# Nanobody substitutions at the strand surface of a ribosome hibernation promoting factor

The binder, a 115-residue nanobody, covers a surface formed almost entirely by β-strands on the ribosome hibernation promoting factor of Nitrospina. Small alanine and threonine side chains lie there among charged and aromatic ones. All structures and outcomes described here come from computation, not from experimental measurement.

Target sequence: MKLTVAGRKIKVTQAIEDHLHKKIKKSLHSLPDSADVQVALTVEKYRHFAEVTVKTTGYSVHAESETDDLYTAMDDAVEKAEKQLKKHKDRSKSIKIKKNTAEKDKQVS

Starting nanobody sequence: QLQLVESGGGLVQAGGSMRLSCAASRNPNIFFMGWHRQAPGKQRELVAKIFSRSPEYADSVKGRFTISRDNTKNTVYLQMNSLKVEDTAVYYCAAEDLVTGETYWGQGTQVTVSS

The two are predicted to dock like this:
Amino acid sequence: MKLTVAGRKIKVTQAIEDHLHKKIKKSLHSLPDSADVQVALTVEKYRHFAEVTVKTTGYSVHAESETDDLYTAMDDAVEKAEKQLKKHKDRSKSIKIKKNTAEKDKQVS
Amino acid sequence: QLQLVESGGGLVQAGGSMRLSCAASRNPNIFFMGWHRQAPGKQRELVAKIFSRSPEYADSVKGRFTISRDNTKNTVYLQMNSLKVEDTAVYYCAAEDLVTGETYWGQGTQVTVSS
């Protein structure tokens, strides 16, 4: 699992990256090693925004949260992503072969 | 390795409106997404950019243009209202990777504003 954290108007410290890594490992521990997790953080006055995108082979999920605390926003966004991944996993078991006719993100150009 | 494809350009009368779209080949949430423009004989200039929910605008377009994004479609939009002849230019979508500092560009779409 690869984690990338980008921030605007927030300095992405080692503490922030370590917190996200720990939370993602706990909440999303079933992700394959090839999974790509991208986190975007920003702040405007008292509003803290966290966006989490999880990309694996064949699908991705996106979740976001806005709160008055950065760590709460990050945790909430990760938990929302977990819920979406659980939904997708259940669907994928049921219809995976029929769903794989599209060659998402395999384009060369 | 991010690919950007602009669409929505064309001919419009002054005072009119036009919406540009920029489709990204993957989710651009960690990128500073933006629109630049280049008129004939002029340097390319920033028009608008957005990271997460935070837009920024050039003074010449404030109040007339709105940048937005749809994370479910990997698409960034530029809504252009109250268009002026001086807005005539090739408009380019750009994505700045804030982690690596690398910038990706689209091929551009022509916007022509006639009086």

Residues are numbered sequentially along each chain, without an antibody numbering scheme. In the starting model, the binder's CDR1 loop meets target Thr4, Ala6, Arg8, Gln38 and Thr53, while CDR2 reaches from target Ala6, Gly7 and Arg8 across to Glu64 and Glu66. In the binder's framework, Arg69 forms a salt bridge with target Glu51, and Asn71 rests against target His62. Each trial alters the current lead, the best design so far, which is initially the starting nanobody.

## Trial 1: I30L

The binder carrying I30L is predicted to underperform the current lead in binding the target. Ile30, in CDR1, rests against target Thr4, Ala6 and Gln38. Leucine keeps the size and hydrophobicity but moves the branch point, which may alter the fit in this background. The variant cannot be placed reliably on the target and is set aside.

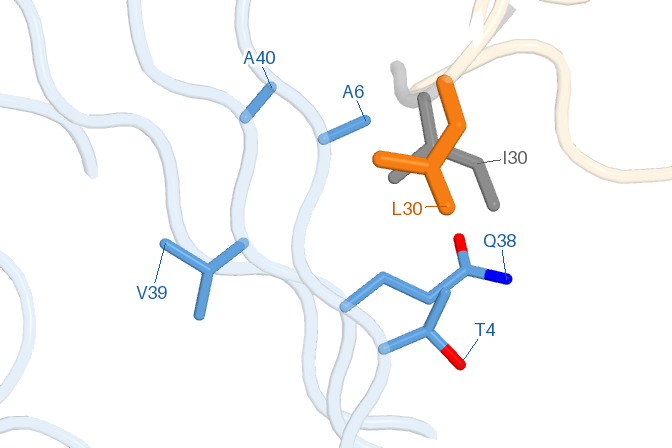
I30L near target Thr4, Ala6 and Gln38, with the old side chain in gray, the new one in orange and target residues in blue. Only one of the repeated predictions is pictured each time, with dashes for its possible hydrogen bonds; the discussion ignores those that don't recur across predictions.

## Trial 2: I30F

With I30F, the modelled hold on the target is looser. A rigid aromatic ring may be too bulky for the space that isoleucine fills beside target Thr4, Ala6 and Gln38, although no dependable pose is available to confirm this. The current lead keeps Ile30.

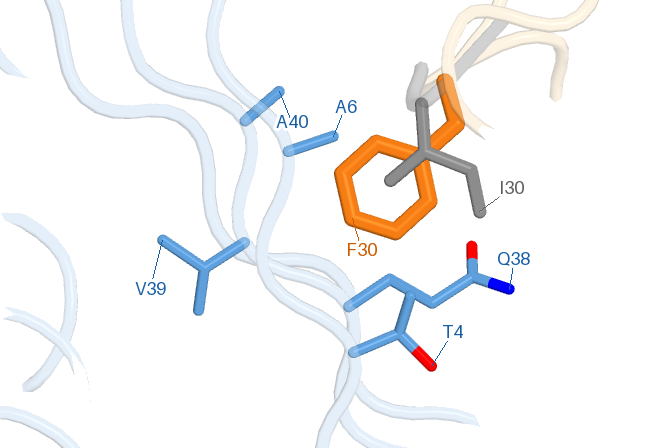
I30F with target Thr4, Ala6, Gln38, Val39 and Ala40.

## Trial 3: S54G

Judged against the current lead, S54G confers diminished predicted binding. Ser54, in CDR2, only grazes target Thr42 and Glu44, and the variant's placement is uncertain, so contacts do not explain the loss. Glycine may make the loop more flexible and its neighbors harder to position. Serine stays.

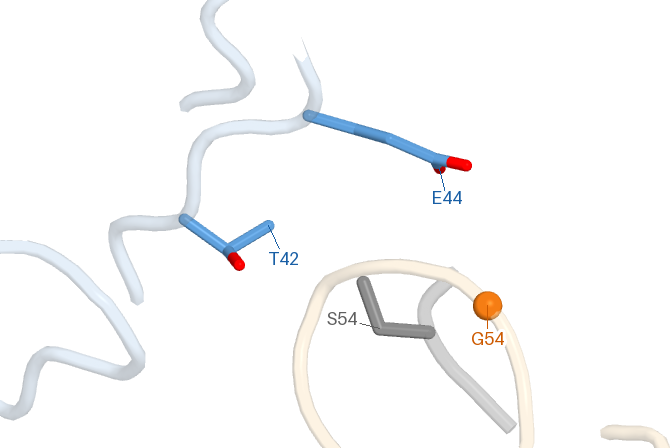
S54G beside target Thr42 and Glu44, with the variant laid onto the earlier design's pose.

## Trial 4: V99I

V99I is computed to be about neutral for binding. Val99, in CDR3, brushes target Thr4, Val5 and Ala6, and isoleucine makes similarly faint contact with the first two. The added carbon appears to find no useful packing, and the current lead is unchanged.

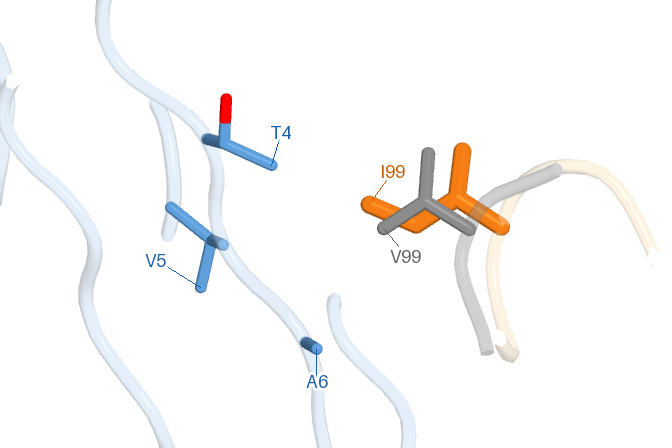
V99I beside target Thr4, Val5 and Ala6.

## Trial 5: F51G

The F51G variant falls far short of the current lead in predicted binding. Phe51, in CDR2, lies across target Ala6, Gly7, Arg8, Ala40 and Thr42. Most of these residues are small, letting a broad ring approach the strands closely. Glycine removes that ring, probably leaving the patch uncovered. The variant has no reliable pose and is dropped.

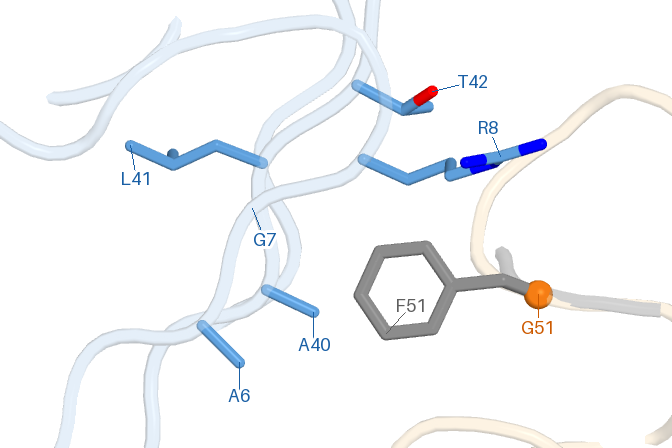
F51G superimposed on the earlier design's pose, with target Ala6 to Arg8 and Ala40 to Thr42.

## Trial 6: R53H

R53H leaves the predicted hold neither appreciably tighter nor looser. Arg53, in CDR2, leans on target Phe49 and forms salt bridges with Glu64 and Glu66. Histidine keeps the Phe49 contact and hydrogen-bonds to Glu64, while binder Ser52 loses its hydrogen bond to target Glu51. The salt bridges thus appear replaceable, but with no gain the current lead retains arginine.

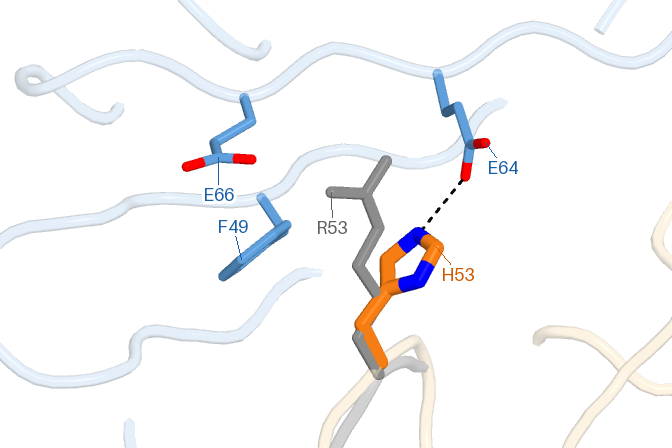
R53H with target Phe49, Glu64 and Glu66.

## Trial 7: R53T

Relative to the current lead, R53T reduces predicted binding. Threonine is short and branches near the backbone, so it probably cannot reach target Phe49 and Glu64 as arginine and histidine do. Its actual contacts remain unresolved, and the substitution is not kept.

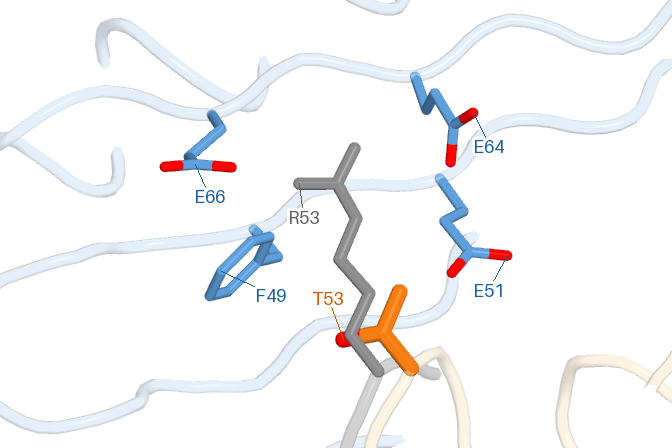
R53T with target Phe49, Glu51, Glu64 and Glu66.

## Trial 8: F51L

F51L is a large loss for predicted binding. Leucine remains hydrophobic, but it is smaller than phenylalanine and lacks the flat face that lies over target Gly7 and Ala40. No trustworthy pose emerges. The result suggests that hydrophobicity alone is insufficient here, and the binder keeps Phe51.

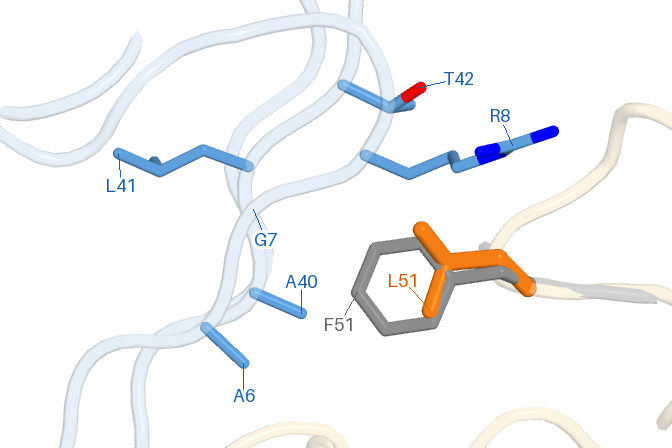
F51L laid onto the earlier design's pose, near target Ala6 to Arg8 and Ala40 to Thr42.

## Trial 9: I30Y

The nanobody carrying I30Y is expected to bind less well than the current lead. Tyrosine offers a hydroxyl that could in principle pair with target Thr4 or Gln38, both contacted by isoleucine, but the model settles on no clear arrangement. Together with I30F, this suggests that aromatic rings fit the site poorly. Isoleucine is retained.

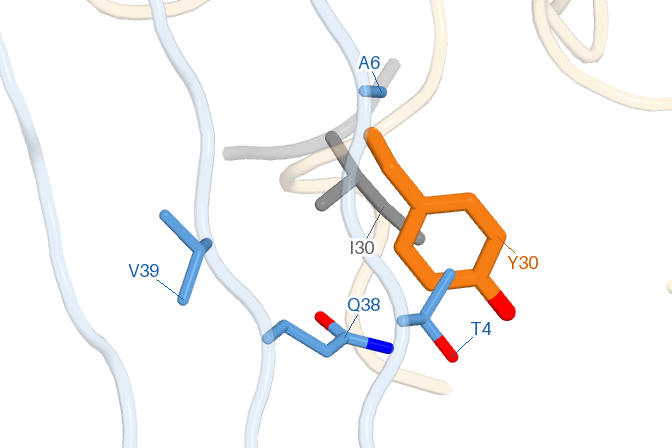
I30Y with target Thr4, Ala6, Gln38 and Val39.

## Trial 10: F51Q

F51Q loosens the computed hold on the target. A flexible polar amide replaces the ring over target Gly7, Ala40 and their neighbors, and presumably covers them less well. Without a reliable pose, it is unclear why the loss is milder than with glycine or leucine. The current lead stands.

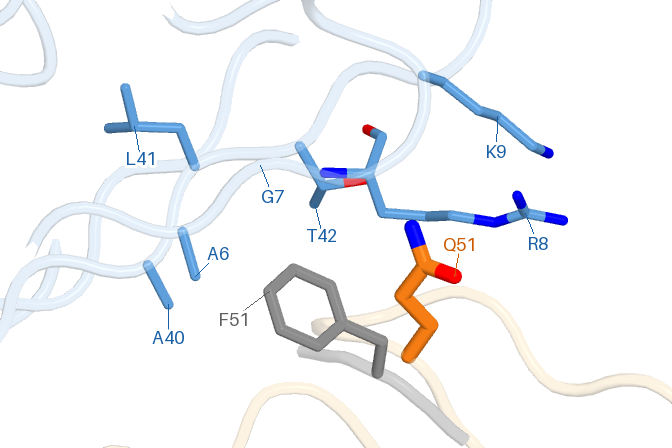
F51Q overlaid on the earlier design's pose, with target Ala6 to Lys9 and Ala40 to Thr42.

## Trial 11: E56W

Compared with the current lead, E56W gives weaker predicted binding. Glu56, in CDR2, forms a salt bridge with target Arg8. Tryptophan can stack against arginine, but no convincing placement is found for this variant. Lost charge pairing, added bulk or both may be responsible, and glutamate stays.

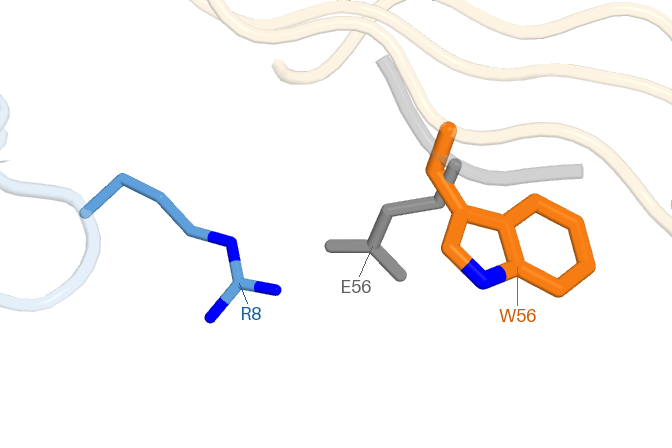
E56W beside target Arg8.

## Trial 12: N29Y

N29Y is a predicted loss for binding. Asn29, in CDR1, hydrogen-bonds to target Thr53. Tyrosine holds its polar group much farther from the backbone and probably cannot reproduce that short link. Its contacts cannot be assigned with confidence, and asparagine remains.

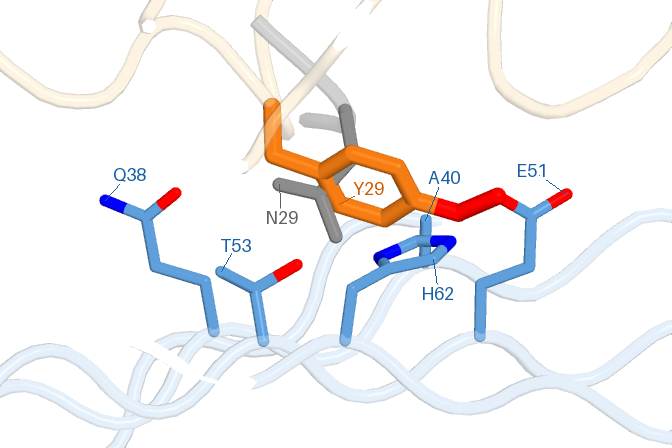
N29Y with target Gln38, Ala40, Glu51, Thr53 and His62.

## Trial 13: F32L

The binder carrying F32L is predicted to outperform the current lead in binding the target. Phe32, in CDR1, sits against target Arg8, and leucine does the same, so the contacts alone do not explain the gain. A smaller aliphatic side chain may fit more easily beside the arginine. The F32L variant becomes the current lead.

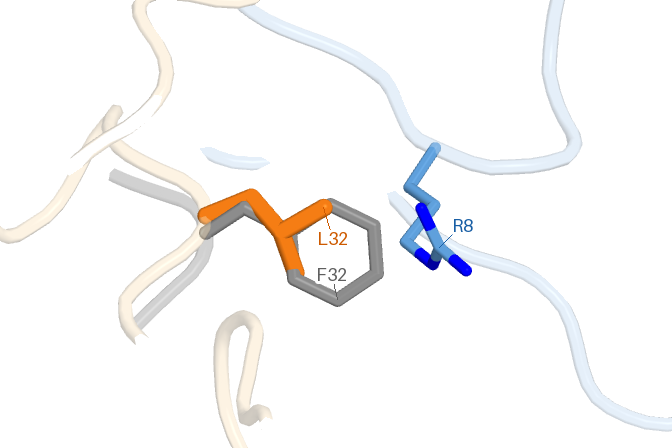
F32L beside target Arg8.

## Trial 14: F51M

With F51M, the modelled hold is far looser. Methionine is long and nonpolar, yet the variant has no well-defined position on the target. As with the other replacements of binder Phe51, the likely deficit is the rigid, flat surface covering target Gly7 and Ala40. The current lead continues with F32L alone.

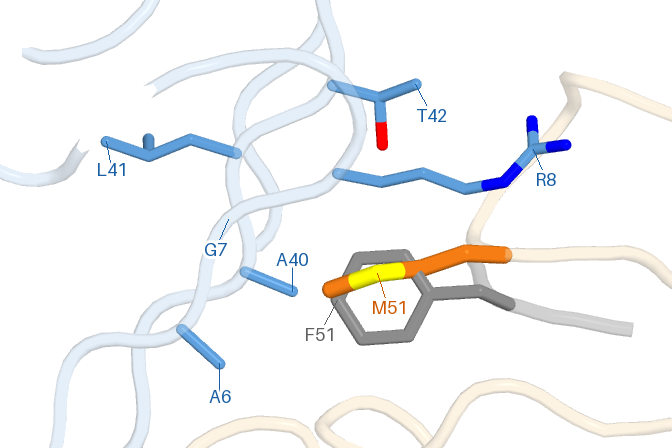
F51M with target Ala6 to Arg8 and Ala40 to Thr42.

## Trial 15: R53F

Judged against the current lead, R53F confers essentially no change in predicted binding. In this background, binder Arg53 contacts target Phe49 and forms a salt bridge with Glu64 only. Phenylalanine gives up the charge and lies against target Phe49, Glu51 and Glu64. Broader packing apparently offsets the lost ion pair. Arginine is kept.

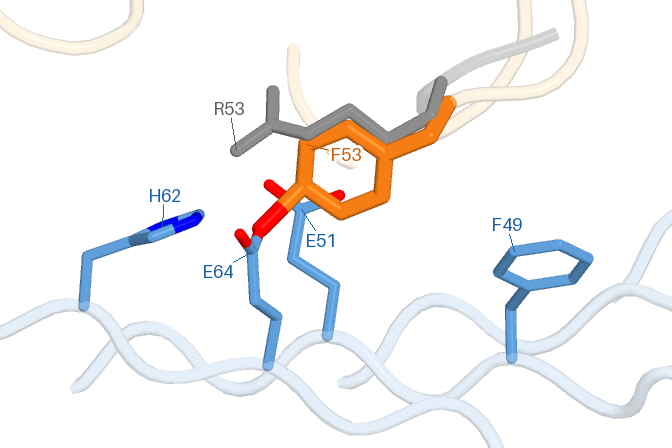
R53F with target Phe49, Glu51, His62 and Glu64.

## Trial 16: L98Y

L98Y is a large computed loss for binding. Leu98, in CDR3, makes only glancing contact with target Gly7 and Arg8, which does not account for so great an effect. Tyrosine might crowd the interface or reshape the loop, but the variant's pose is too uncertain to tell. It is discarded.

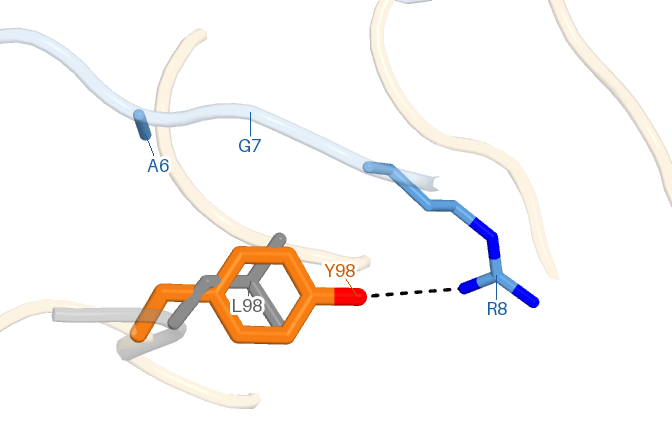
L98Y near target Ala6, Gly7 and Arg8.

## Trial 17: S52M

The S52M variant surpasses the current lead in predicted binding. Ser52, in CDR2, hydrogen-bonds to target Glu51. Methionine trades that bond for packing against target Ala40, Leu41, Thr42, Phe49, Ala50 and Glu51. Its long, flexible side chain spans neighboring strands, and the surface it buries probably outweighs the lost polar contact. S52M joins F32L in the current lead.

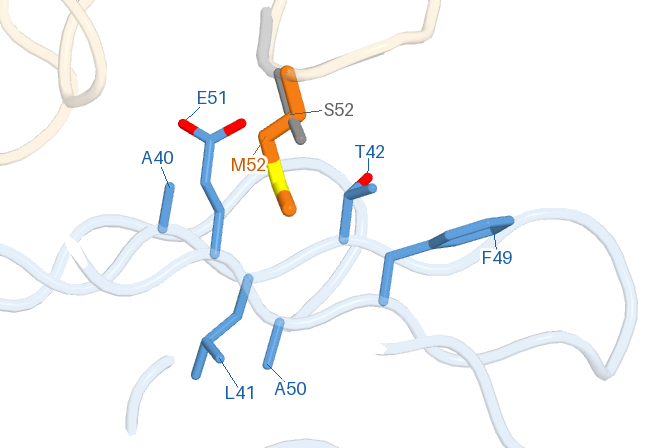
S52M with target Ala40 to Thr42 and Phe49 to Glu51.

## Trial 18: I30L

Added to the F32L/S52M design, I30L tightens the predicted hold. Leucine keeps isoleucine's contacts with target Thr4, Ala6 and Gln38 and also reaches Ala40, while binder Asn29 gains a hydrogen bond to target Gln38. The same substitution is unfavorable in trial 1, so F32L, S52M or both may shift how CDR1 sits enough to suit leucine. It is carried forward.

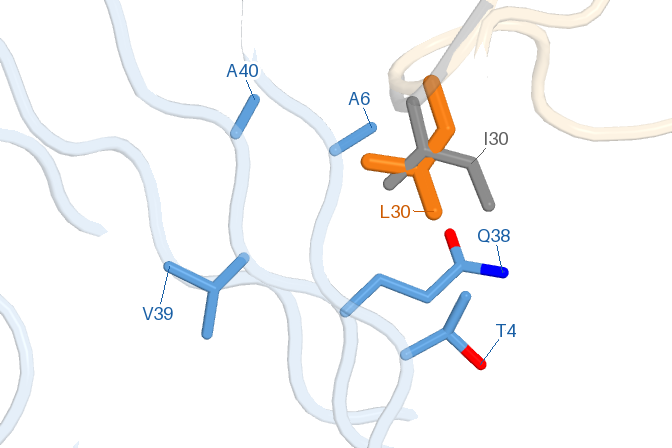
I30L with target Thr4, Ala6, Gln38, Val39 and Ala40.

## The final design and what the predictions favor

The best design overall is I30L/F32L/S52M. Its predicted binding is far better than that of the starting nanobody, and its interface is modelled with moderate confidence.

Final nanobody sequence: QLQLVESGGGLVQAGGSMRLSCAASRNPNLFLMGWHRQAPGKQRELVAKIFMRSPEYADSVKGRFTISRDNTKNTVYLQMNSLKVEDTAVYYCAAEDLVTGETYWGQGTQVTVSS

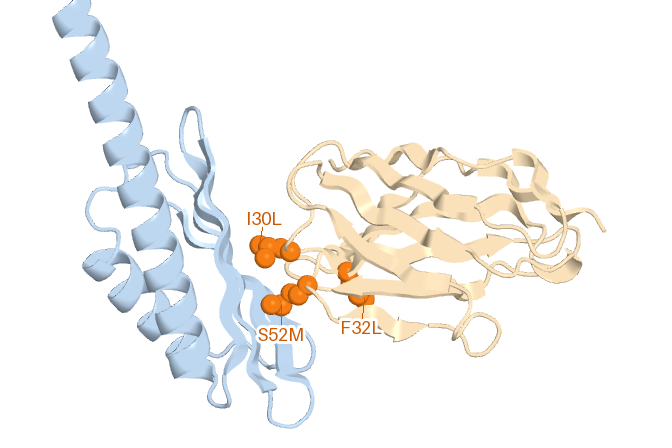
The whole final complex, with the target in pale blue, the binder in pale orange and the side chains that differ from the start as orange spheres.

The predictions favor a binder that covers the target's small strand residues with closely fitting nonpolar side chains. In CDR2, this means a flat phenylalanine ring at position 51, over target Gly7, Arg8, Ala40 and Thr42, and a methionine at 52 reaching across to target Phe49 and Glu51. In CDR1, leucine is preferred at 32, and at 30 once Leu32 and Met52 are present. A substitution rejected in one background can therefore merit retesting in another.

Around this core, the favored design keeps polar partners: binder Asn29 for target Gln38 and Thr53, and binder Glu56 for target Arg8 and Lys9. Binder position 53 accepts arginine, histidine or phenylalanine, all of which reach target Phe49 and Glu64. Binder Arg69 pairs with target Glu51, and binder Lys49 lies near the like charge of target Arg8, but neither position is tested.

The predictions disfavor replacing binder Phe51 with a nonaromatic residue, introducing the tested aromatic side chains at 29, 30, 56 or especially 98, shortening residue 53 to threonine, and placing glycine at 54.